# Side-chain substitutions in a minibinder against a Phenylobacterium response regulatory domain

The target was a response regulatory domain-containing protein from an unclassified Phenylobacterium, possibly just one domain of it.

Target sequence: MTIHGARVLVAEDDYLCASDLSDELRRAGACVIGPVPTASDAIALLDSGIDLVVLDVQLRGEIAMPVAQAADRRLIPFVVVSGYEESLFPELLDLAEAWYVKPVAFVSVSARIDALLAQQAS

Starting binder, 90 residues: SRLRRDMEEFAELFAKELRKALEEGKTPSEKVKAIRKLRKENPELMKRIRNVVRHDAKLREKAWDIVERYIAEHHPDLLEEARKVIAEFR

A model of the two together, with the target as the first chain:
Amino acid sequence: MTIHGARVLVAEDDYLCASDLSDELRRAGACVIGPVPTASDAIALLDSGIDLVVLDVQLRGEIAMPVAQAADRRLIPFVVVSGYEESLFPELLDLAEAWYVKPVAFVSVSARIDALLAQQAS
Amino acid sequence: SRLRRDMEEFAELFAKELRKALEEGKTPSEKVKAIRKLRKENPELMKRIRNVVRHDAKLREKAWDIVERYIAEHHPDLLEEARKVIAEFR
């Protein structure tokens, strides 16, 4: 599969970032699920046919490790888009397919997602 | 079933990797990482498993039960350590 038609969950509590990221994912052809601002909301959606998660490190003051663990148990890949550098969160980095430190061009994120989903499909 | 056959194939790979990790004196964290790497090294098997289990919590639990039963039968010396590692994925 590719990003086109993929169900991508966005877990991000910053409204503007969530909106801009979602707009780019939709432009690239994804079906955006969410965005949702909390870990518990993200986890609740993981059984709804999610193909990939875009995950911030913090969601309303909570570290998103539970979302990452829940996605990993479901064999759902995720990428991180965050203000935090990956070296600060080695356990989360070990689970992630990619890590982007804001500011980042969101087309780079959607391009990586397309490549990741194509690789899993083959 | 196909899930059973695929999970038994995975269970044998899991057991071999866990035995190697034990012989090398790997930490619990390193054992978990080794199993994640094993998943990445077996993409076609993981694709078949993923397509069945990733949206069904009951099937995911059943899949891990199959792995545990396989190890109990074919690699009983590994069973206690396998349970510890499996707990990180359940």
């Amino acid at each position: 599969m590719t990003i086109h038609g993929a169900r991508v969950l966005v877990a991000e509590d910053d409204y503007l970032c969530a909106s801009d990221l979602s707009d780019e994912l939709r432009r690239a052809g994804a079906c955006v699920i969410g965005p949702v601002p909390t870990a518990s909301d993200a986890i609740a959606l993981l059984d709804s046919g999610i193909d990939l998660v875009v995950l911030d490190v913090q969601l309303r003051g909570e570290i998103a490790m539970p979302v990452a663990q829940a996605a990993d148990r479901r064999l759902i890949p995720f990428v991180v888009v965050s203000g935090y550098e990956e070296s600060l969160f080695p356990e989360l980095l070990d689970l992630a397919e990619a890590w982007y430190v804001k500011p980042v061009a969101f087309v780079s994120v959607s391009a990586r997602i397309d490549a990741l989903l194509a690789q899993q499909a083959s | 079933s196909r899930l059973r056959r695929d999970m038994e194939e995975f269970a044998e790979l899991f057991a071999k990797e866990l035995r190697k990790a034990l012989e090398e004196g790997k930490t619990p964290s390193e054992k978990v990482k080794a199993i994640r790497k094993l998943r990445k090294e077996n993409p076609e098997l993981m694709k078949r498993i993923r397509n069945v289990v990733r949206h069904d919590a009951k099937l995911r639990e059943k899949a891990w039960d199959i792995v545990e039963r396989y190890i109990a039968e074919h690699h009983p010396d590994l069973l206690e350590e396998a349970r510890k590692v499996i707990a990180e994925f359940r």

The site combined acidic target residues (Asp47, Asp51, Asp72), basic Arg74 and hydrophobic Leu75 and Leu95. The binder approached it mainly through helices 2, 3 and 4. All structures and binding effects described here came from computer prediction, not from laboratory measurement.

Each candidate was made from the running best and compared with it. Substitutions always refer to the binder.

## Candidate 1: p.His55Asn and p.Leu59Ala

Binder His55, in a loop, rested against target Gly49, while Leu59 in helix 4 had no steady target contact. Together, the substitutions rendered the binder stickier toward the target in the prediction, and this became the running best.

Asn55 hydrogen-bonded to the backbone of target Gly49, Ala59 stayed out of contact, and binder Lys47 gained packing on target Ala121. A small amide plausibly suited the exposed backbone, although neither substitution was tested alone.

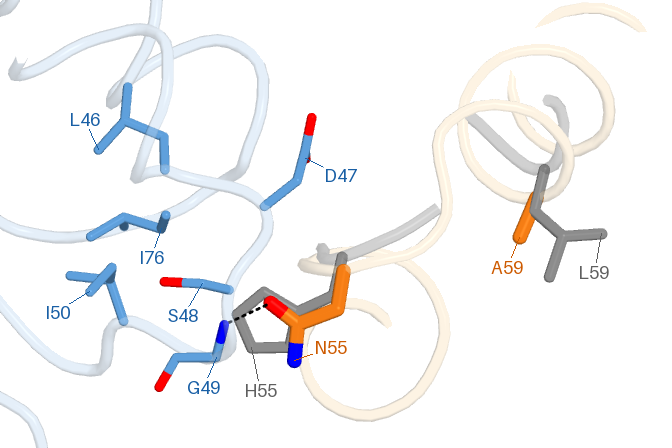
p.His55Asn and p.Leu59Ala near target Asp47, Ser48 and Gly49, with old side chains gray, new ones orange and target residues blue. Each close-up shows one of several predicted models, with close polar atoms joined by dashes; the description keeps to bonds found in a majority of the models.

## Candidate 2: p.Lys33Asp and p.Ile49Val

Binder Lys33 in helix 2 grazed target Asp94, and Ile49 in helix 3 grazed target Leu75. The variant's predicted affinity for the target decreased, and it was set aside.

Asp33 made no steady contact, Val49 still brushed Leu75, and binder Lys47 lost its packing on target Ala121. A carboxylate near Asp94 may have been repelled, though the shorter valine could also have contributed.

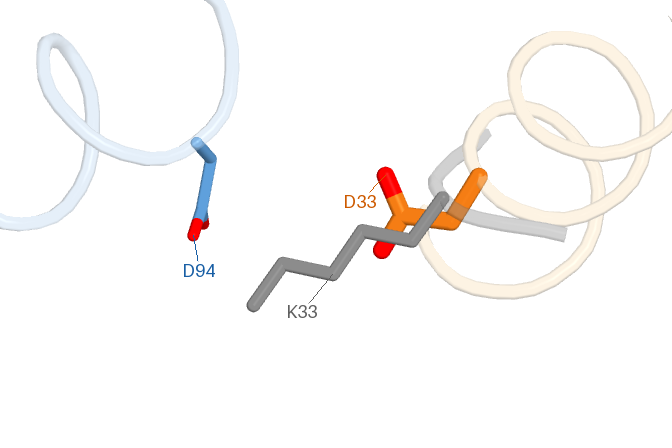
p.Lys33Asp with target Asp94.

## Candidate 3: p.Arg39Met, p.Lys47Leu and p.Arg50Lys

Binder Arg39 in helix 2 formed a salt bridge with target Asp72 and lay against Leu75. In helix 3, Lys47 touched target Gln120 and Ala121, hydrogen-bonding to the latter's backbone, while Arg50 packed against target Leu75 and bonded to its backbone. The predicted binding outcome, relative to the running best, was a large loss.

No reliable complex emerged. Methionine and leucine cannot supply those polar bonds, and lysine lacks arginine's broad guanidinium group, so any of the three might have mattered.

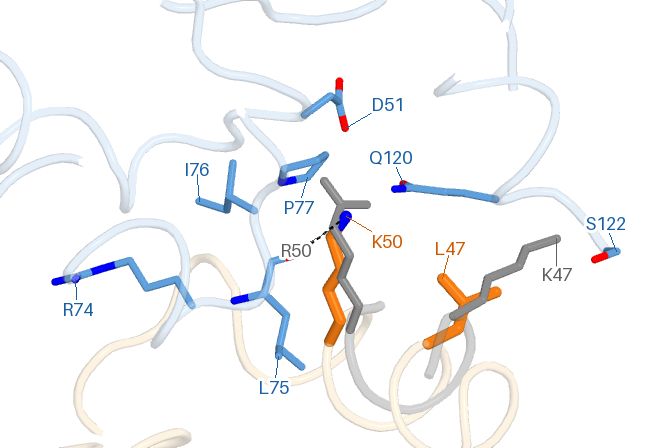
p.Arg50Lys and p.Lys47Leu near target Asp51, Leu75, Gln120 and Ser122.

## Candidate 4: p.Arg50Asn

Here binder Arg50, with its packing and backbone hydrogen bond at target Leu75, was replaced alone. The binder bearing p.Arg50Asn greatly underperformed the running best in the model.

It could not be placed on the target with confidence. Asparagine can donate hydrogen bonds, but it probably lacked the reach, and it carries no positive charge for this acidic neighbourhood.

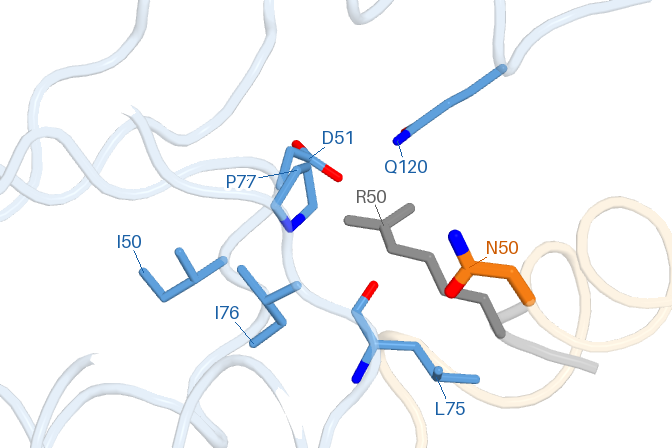
p.Arg50Asn near target Asp51, Leu75 and Gln120.

## Candidate 5: p.Met46Ser

Binder Met46 in helix 3 lay against target Leu75. The p.Met46Ser mutant was expected to bind less avidly than the running best and was dropped.

Ser46 had no steady contact. Binder Arg39 gained a hydrogen bond to the backbone of target Asp72, and Lys47 reached target Ser122, but these apparently did not compensate for the lost hydrophobic cover over Leu75.

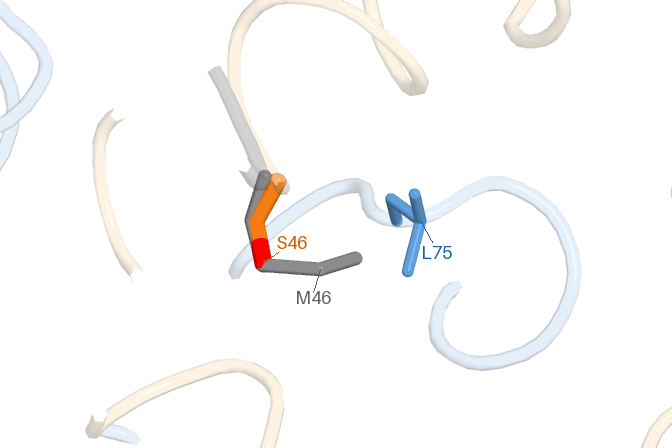
p.Met46Ser with target Leu75.

## Candidate 6: p.Asn55Thr and p.Arg60Gln

Binder Asn55 bonded to the backbone of target Gly49. Arg60 in helix 4 formed a salt bridge with target Asp47 and lay against Arg74 despite their like charges. The pair of substitutions made the binder far less sticky in the prediction.

Its position on the target became uncertain. Glutamine removed a possible repulsion but also the salt bridge, and threonine may have missed the backbone. Their effects could not be separated.

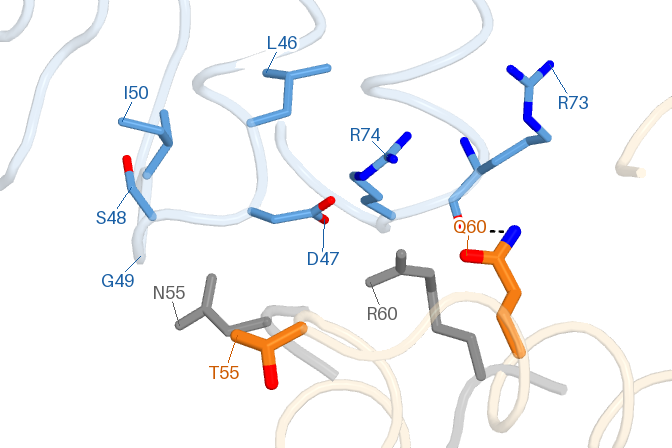
p.Arg60Gln and p.Asn55Thr near target Asp47, Gly49 and Arg74.

## Candidate 7: p.Glu44Pro, p.Asn51Asp and p.Arg54Ala

All three positions lay in helix 3. Binder Glu44 skimmed target Ser122, Asn51 had no steady contact, and Arg54 formed a salt bridge with target Asp51. The variant's computed affinity increased, making it the running best.

Pro44 packed against target Gln120, Ala121 and Ser122, Ala54 met target Arg74, and the binder's new Asp51 remained out of contact. Binder Lys40 gained hydrogen bonds to the backbones of target Asp94 and Ala96, and Pro43 reached target Gln119. Contacts of binder Arg39 with Leu75, Lys47 with Ala121 and Asn55 with the Gly49 backbone disappeared.

The binder seemed to have settled differently. Proline, well tolerated near the start of a helix, may have helped, but no single substitution could be credited.

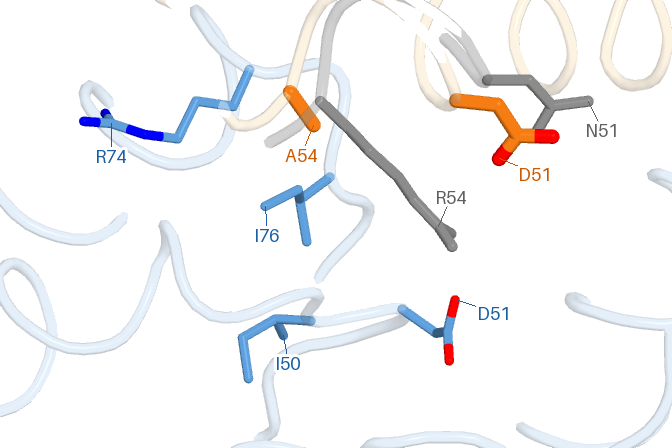
p.Arg54Ala and p.Asn51Asp near target Asp51, Arg74 and Ile76.

## Candidate 8: p.Arg50Trp

Binder Arg50 now held the salt bridge to target Asp51, packed against Leu75, Ile76 and Pro77, and hydrogen-bonded to Gln120. Against the running best, the modelled outcome was a large loss.

No dependable binding arrangement was found. Tryptophan offers ample hydrophobic surface, but it is rigid and uncharged. Together with the asparagine result, this suggested a need for both flexible reach and positive charge.

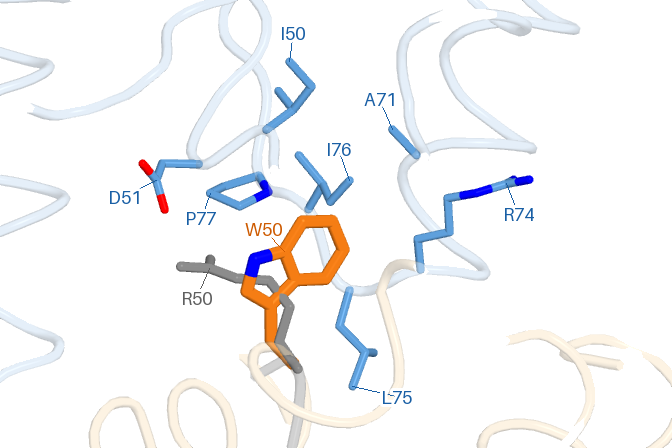
p.Arg50Trp laid onto the earlier design's pose, near target Asp51, Leu75, Ile76 and Pro77.

## Candidate 9: p.Ala54Glu and p.Arg90Gln

Binder Ala54 sat against target Arg74, and the terminal Arg90 lightly touched target Arg73. The binder bearing both substitutions was predicted to fall far below the running best.

The model gave no trustworthy complex. Glutamate might seem a partner for Arg74, but target Asp51, which arginine at this position had once paired with, could have repelled it. An effect of Gln90 was not excluded.

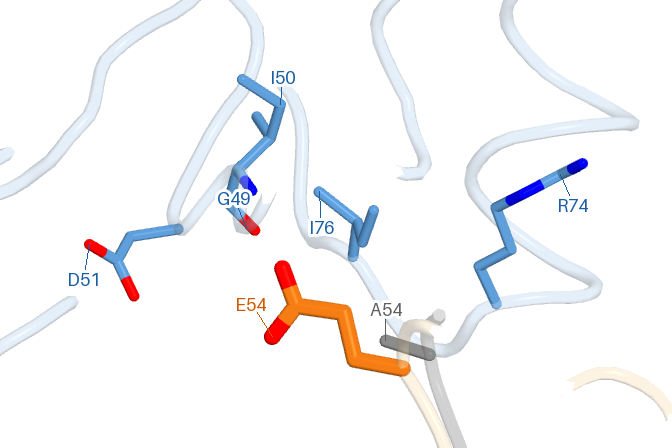
p.Ala54Glu near target Asp51, Arg74 and Ile76.

## Candidate 10: p.Pro43Ile and p.Arg60Glu

Binder Pro43 in helix 3 touched target Gln119 and Gln120, while Arg60 still lay against target Arg74. This mutant was expected to bind much less avidly than the running best.

Its placement was unreliable, even though Glu60 offered a charge complementary to Arg74. Nearby target Asp47 may have opposed the glutamate, or isoleucine may have disturbed the start of helix 3.

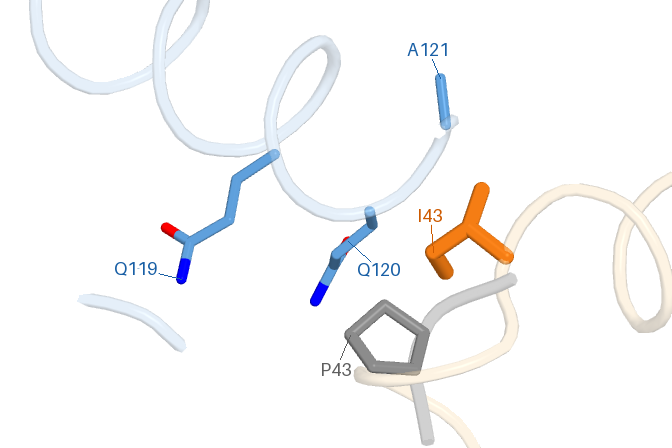
p.Pro43Ile near target Gln119, Gln120 and Ala121.

## Candidate 11: p.Lys33Met and p.Ala54Ile

Binder Lys33 by now formed a salt bridge with target Asp94, and Ala54 adjoined target Arg74. In the prediction, the substitutions left the binder much less sticky.

No convincing complex formed in the model. Methionine gave up the charge pair, and branched isoleucine may have crowded a spot that had accepted small alanine or flexible arginine.

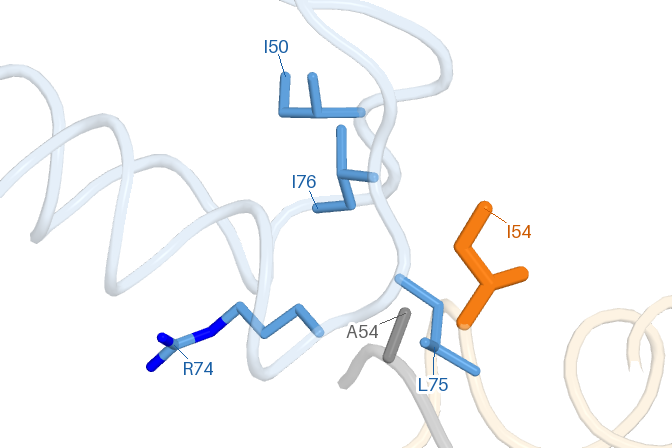
p.Ala54Ile near target Arg74, Leu75 and Ile76.

## Candidate 12: p.Arg36Gln, p.Pro44Gly and p.Arg50Val

Binder Arg36 in helix 2 paired with target Asp72 and packed against Leu95. Pro44 lay along target Gln120 to Ser122, and Arg50 linked target Asp51, the Leu75 loop and Gln120. The variant's predicted affinity decreased sharply.

The binding geometry was left unresolved. Losing Arg50 might have sufficed, given the earlier single substitutions, but the Arg36 charge and the proline ring were removed too.

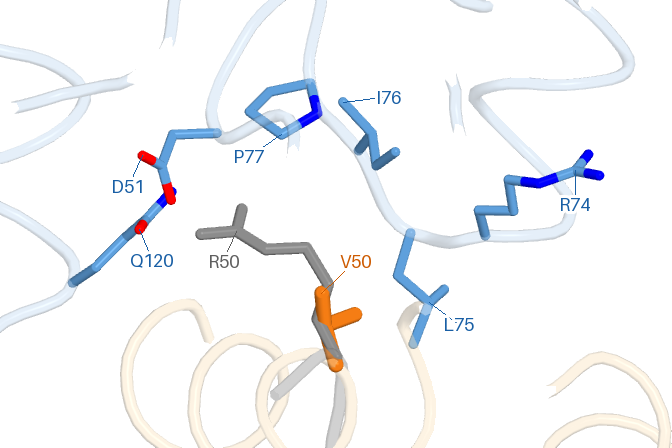
p.Arg50Val laid onto the earlier design's pose, near target Asp51, Leu75 and Gln120.

## Candidate 13: p.Thr27Ser

Binder Thr27, in the loop before helix 2, had no steady target contact. The computed binding outcome was a gain, and this candidate became the running best.

Ser27 did not engage the target either, so the contacts did not explain the improvement.

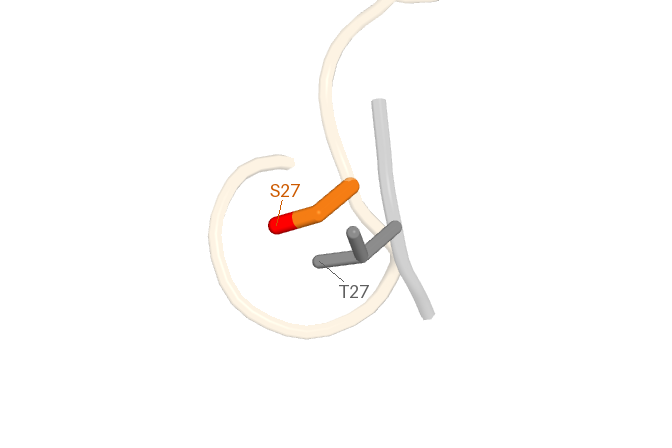
p.Thr27Ser, with no target residue close enough to be drawn.

## Candidate 14: p.Pro28Asn, p.Leu38Ala and p.Lys58Glu

Binder Pro28 and Leu38 in helix 2 and Lys58 in helix 4 all lacked steady target contacts. The binder bearing these substitutions outperformed the running best in the model and replaced it.

The new residues also stayed clear of the target, but binder Lys33 gained packing on target Asp94. A small shift of helix 2 was a possible cause, though not one traceable to a particular substitution.

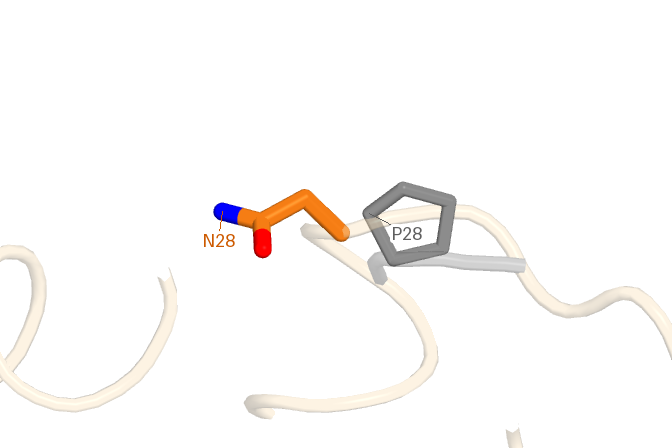
p.Pro28Asn, with no target residue near enough to show.

## Candidate 15: p.Ile49Met, p.Arg50Glu and p.Ala54Ile

Binder Ile49 packed against target Leu75. Arg50 engaged target Asp51, Leu75, Ile76 and Gln120, while Ala54 brushed target Asp47 and Arg74. The mutant was predicted to bind far less avidly than the running best.

It had no well-defined position on the target. Glu50 probably turned attraction to Asp51 into repulsion, although Met49 and Ile54 may have added to the loss.

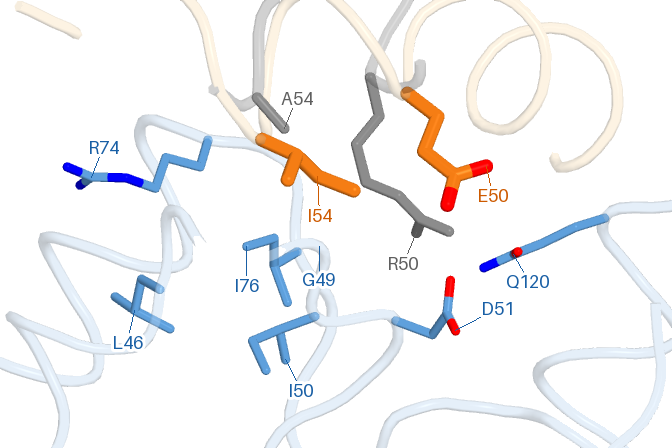
p.Arg50Glu and p.Ala54Ile laid onto the earlier design's pose, near target Asp51, Arg74 and Gln120.

## Candidate 16: p.Arg39His, p.Pro44Gln and p.Arg90Tyr

Binder Arg39 held target Asp72 through a salt bridge and a backbone hydrogen bond. Pro44 lay along target Gln120 to Ser122, and Arg90 grazed target Arg73. These substitutions rendered the binder far less sticky in the prediction.

The complex could not be modelled confidently. Shorter, mostly neutral histidine was probably a poor partner for Asp72, and glutamine lacked proline's compact ring, but no substitution was isolated.

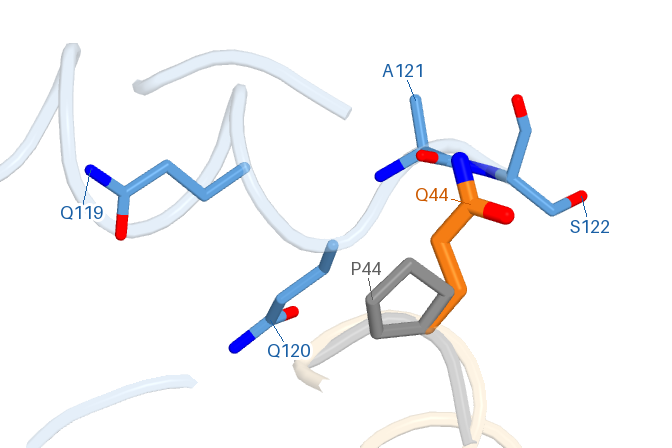
p.Pro44Gln laid onto the earlier design's pose, near target Gln120, Ala121 and Ser122.

## The overall best design

Candidate 14 was the overall best, with a confidently modelled interface and far better predicted binding than the start. It carried p.Thr27Ser, p.Pro28Asn, p.Leu38Ala, p.Glu44Pro, p.Asn51Asp, p.Arg54Ala, p.His55Asn, p.Lys58Glu and p.Leu59Ala.

Final sequence: SRLRRDMEEFAELFAKELRKALEEGKSNSEKVKAIRKARKENPPLMKRIRDVVANDAEAREKAWDIVERYIAEHHPDLLEEARKVIAEFR

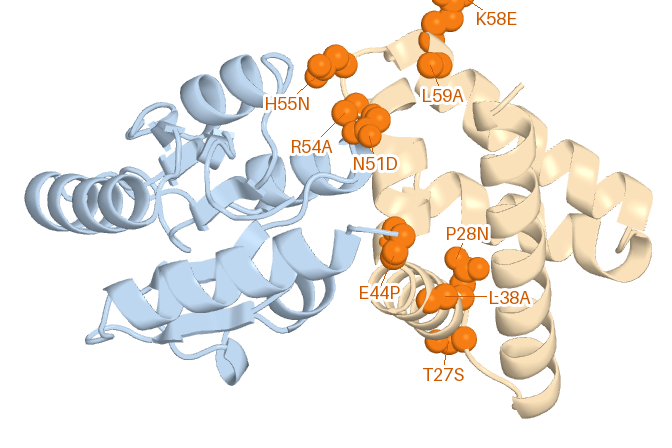
The whole final complex, with the target pale blue, the binder pale orange and side chains that differ from the start as orange spheres.

## What this target wants from a binder

The predictions favored long, positively charged side chains facing the target's aspartates. The clearest case was binder Arg50, which paired with target Asp51, packed against Leu75 and Ile76, and bonded to Gln120. On helix 2, binder Arg36 and Arg39 met target Asp72, Lys33 met Asp94, and Lys40 bonded to the backbones of Asp94 and Ala96.

They also favored compact binder prolines at 43 and 44 against the target's C-terminal end, with Lys47 beside Gln120. Hydrophobic Ile49 covered target Leu75, and Met46 was preferred to serine, although its contact did not persist in the final model. Binder Asn55 ended up against target Asp47, Arg60 lay against Arg74, and position 54 did well with alanine.

The predictions argued against replacing Arg50, removing the positive charges on helix 2's binding face, placing acids at 33, 54 or 60, or putting isoleucine at 54. Apart from the results at positions 46 and 50, these cautions rested on combined substitutions and were correspondingly less certain.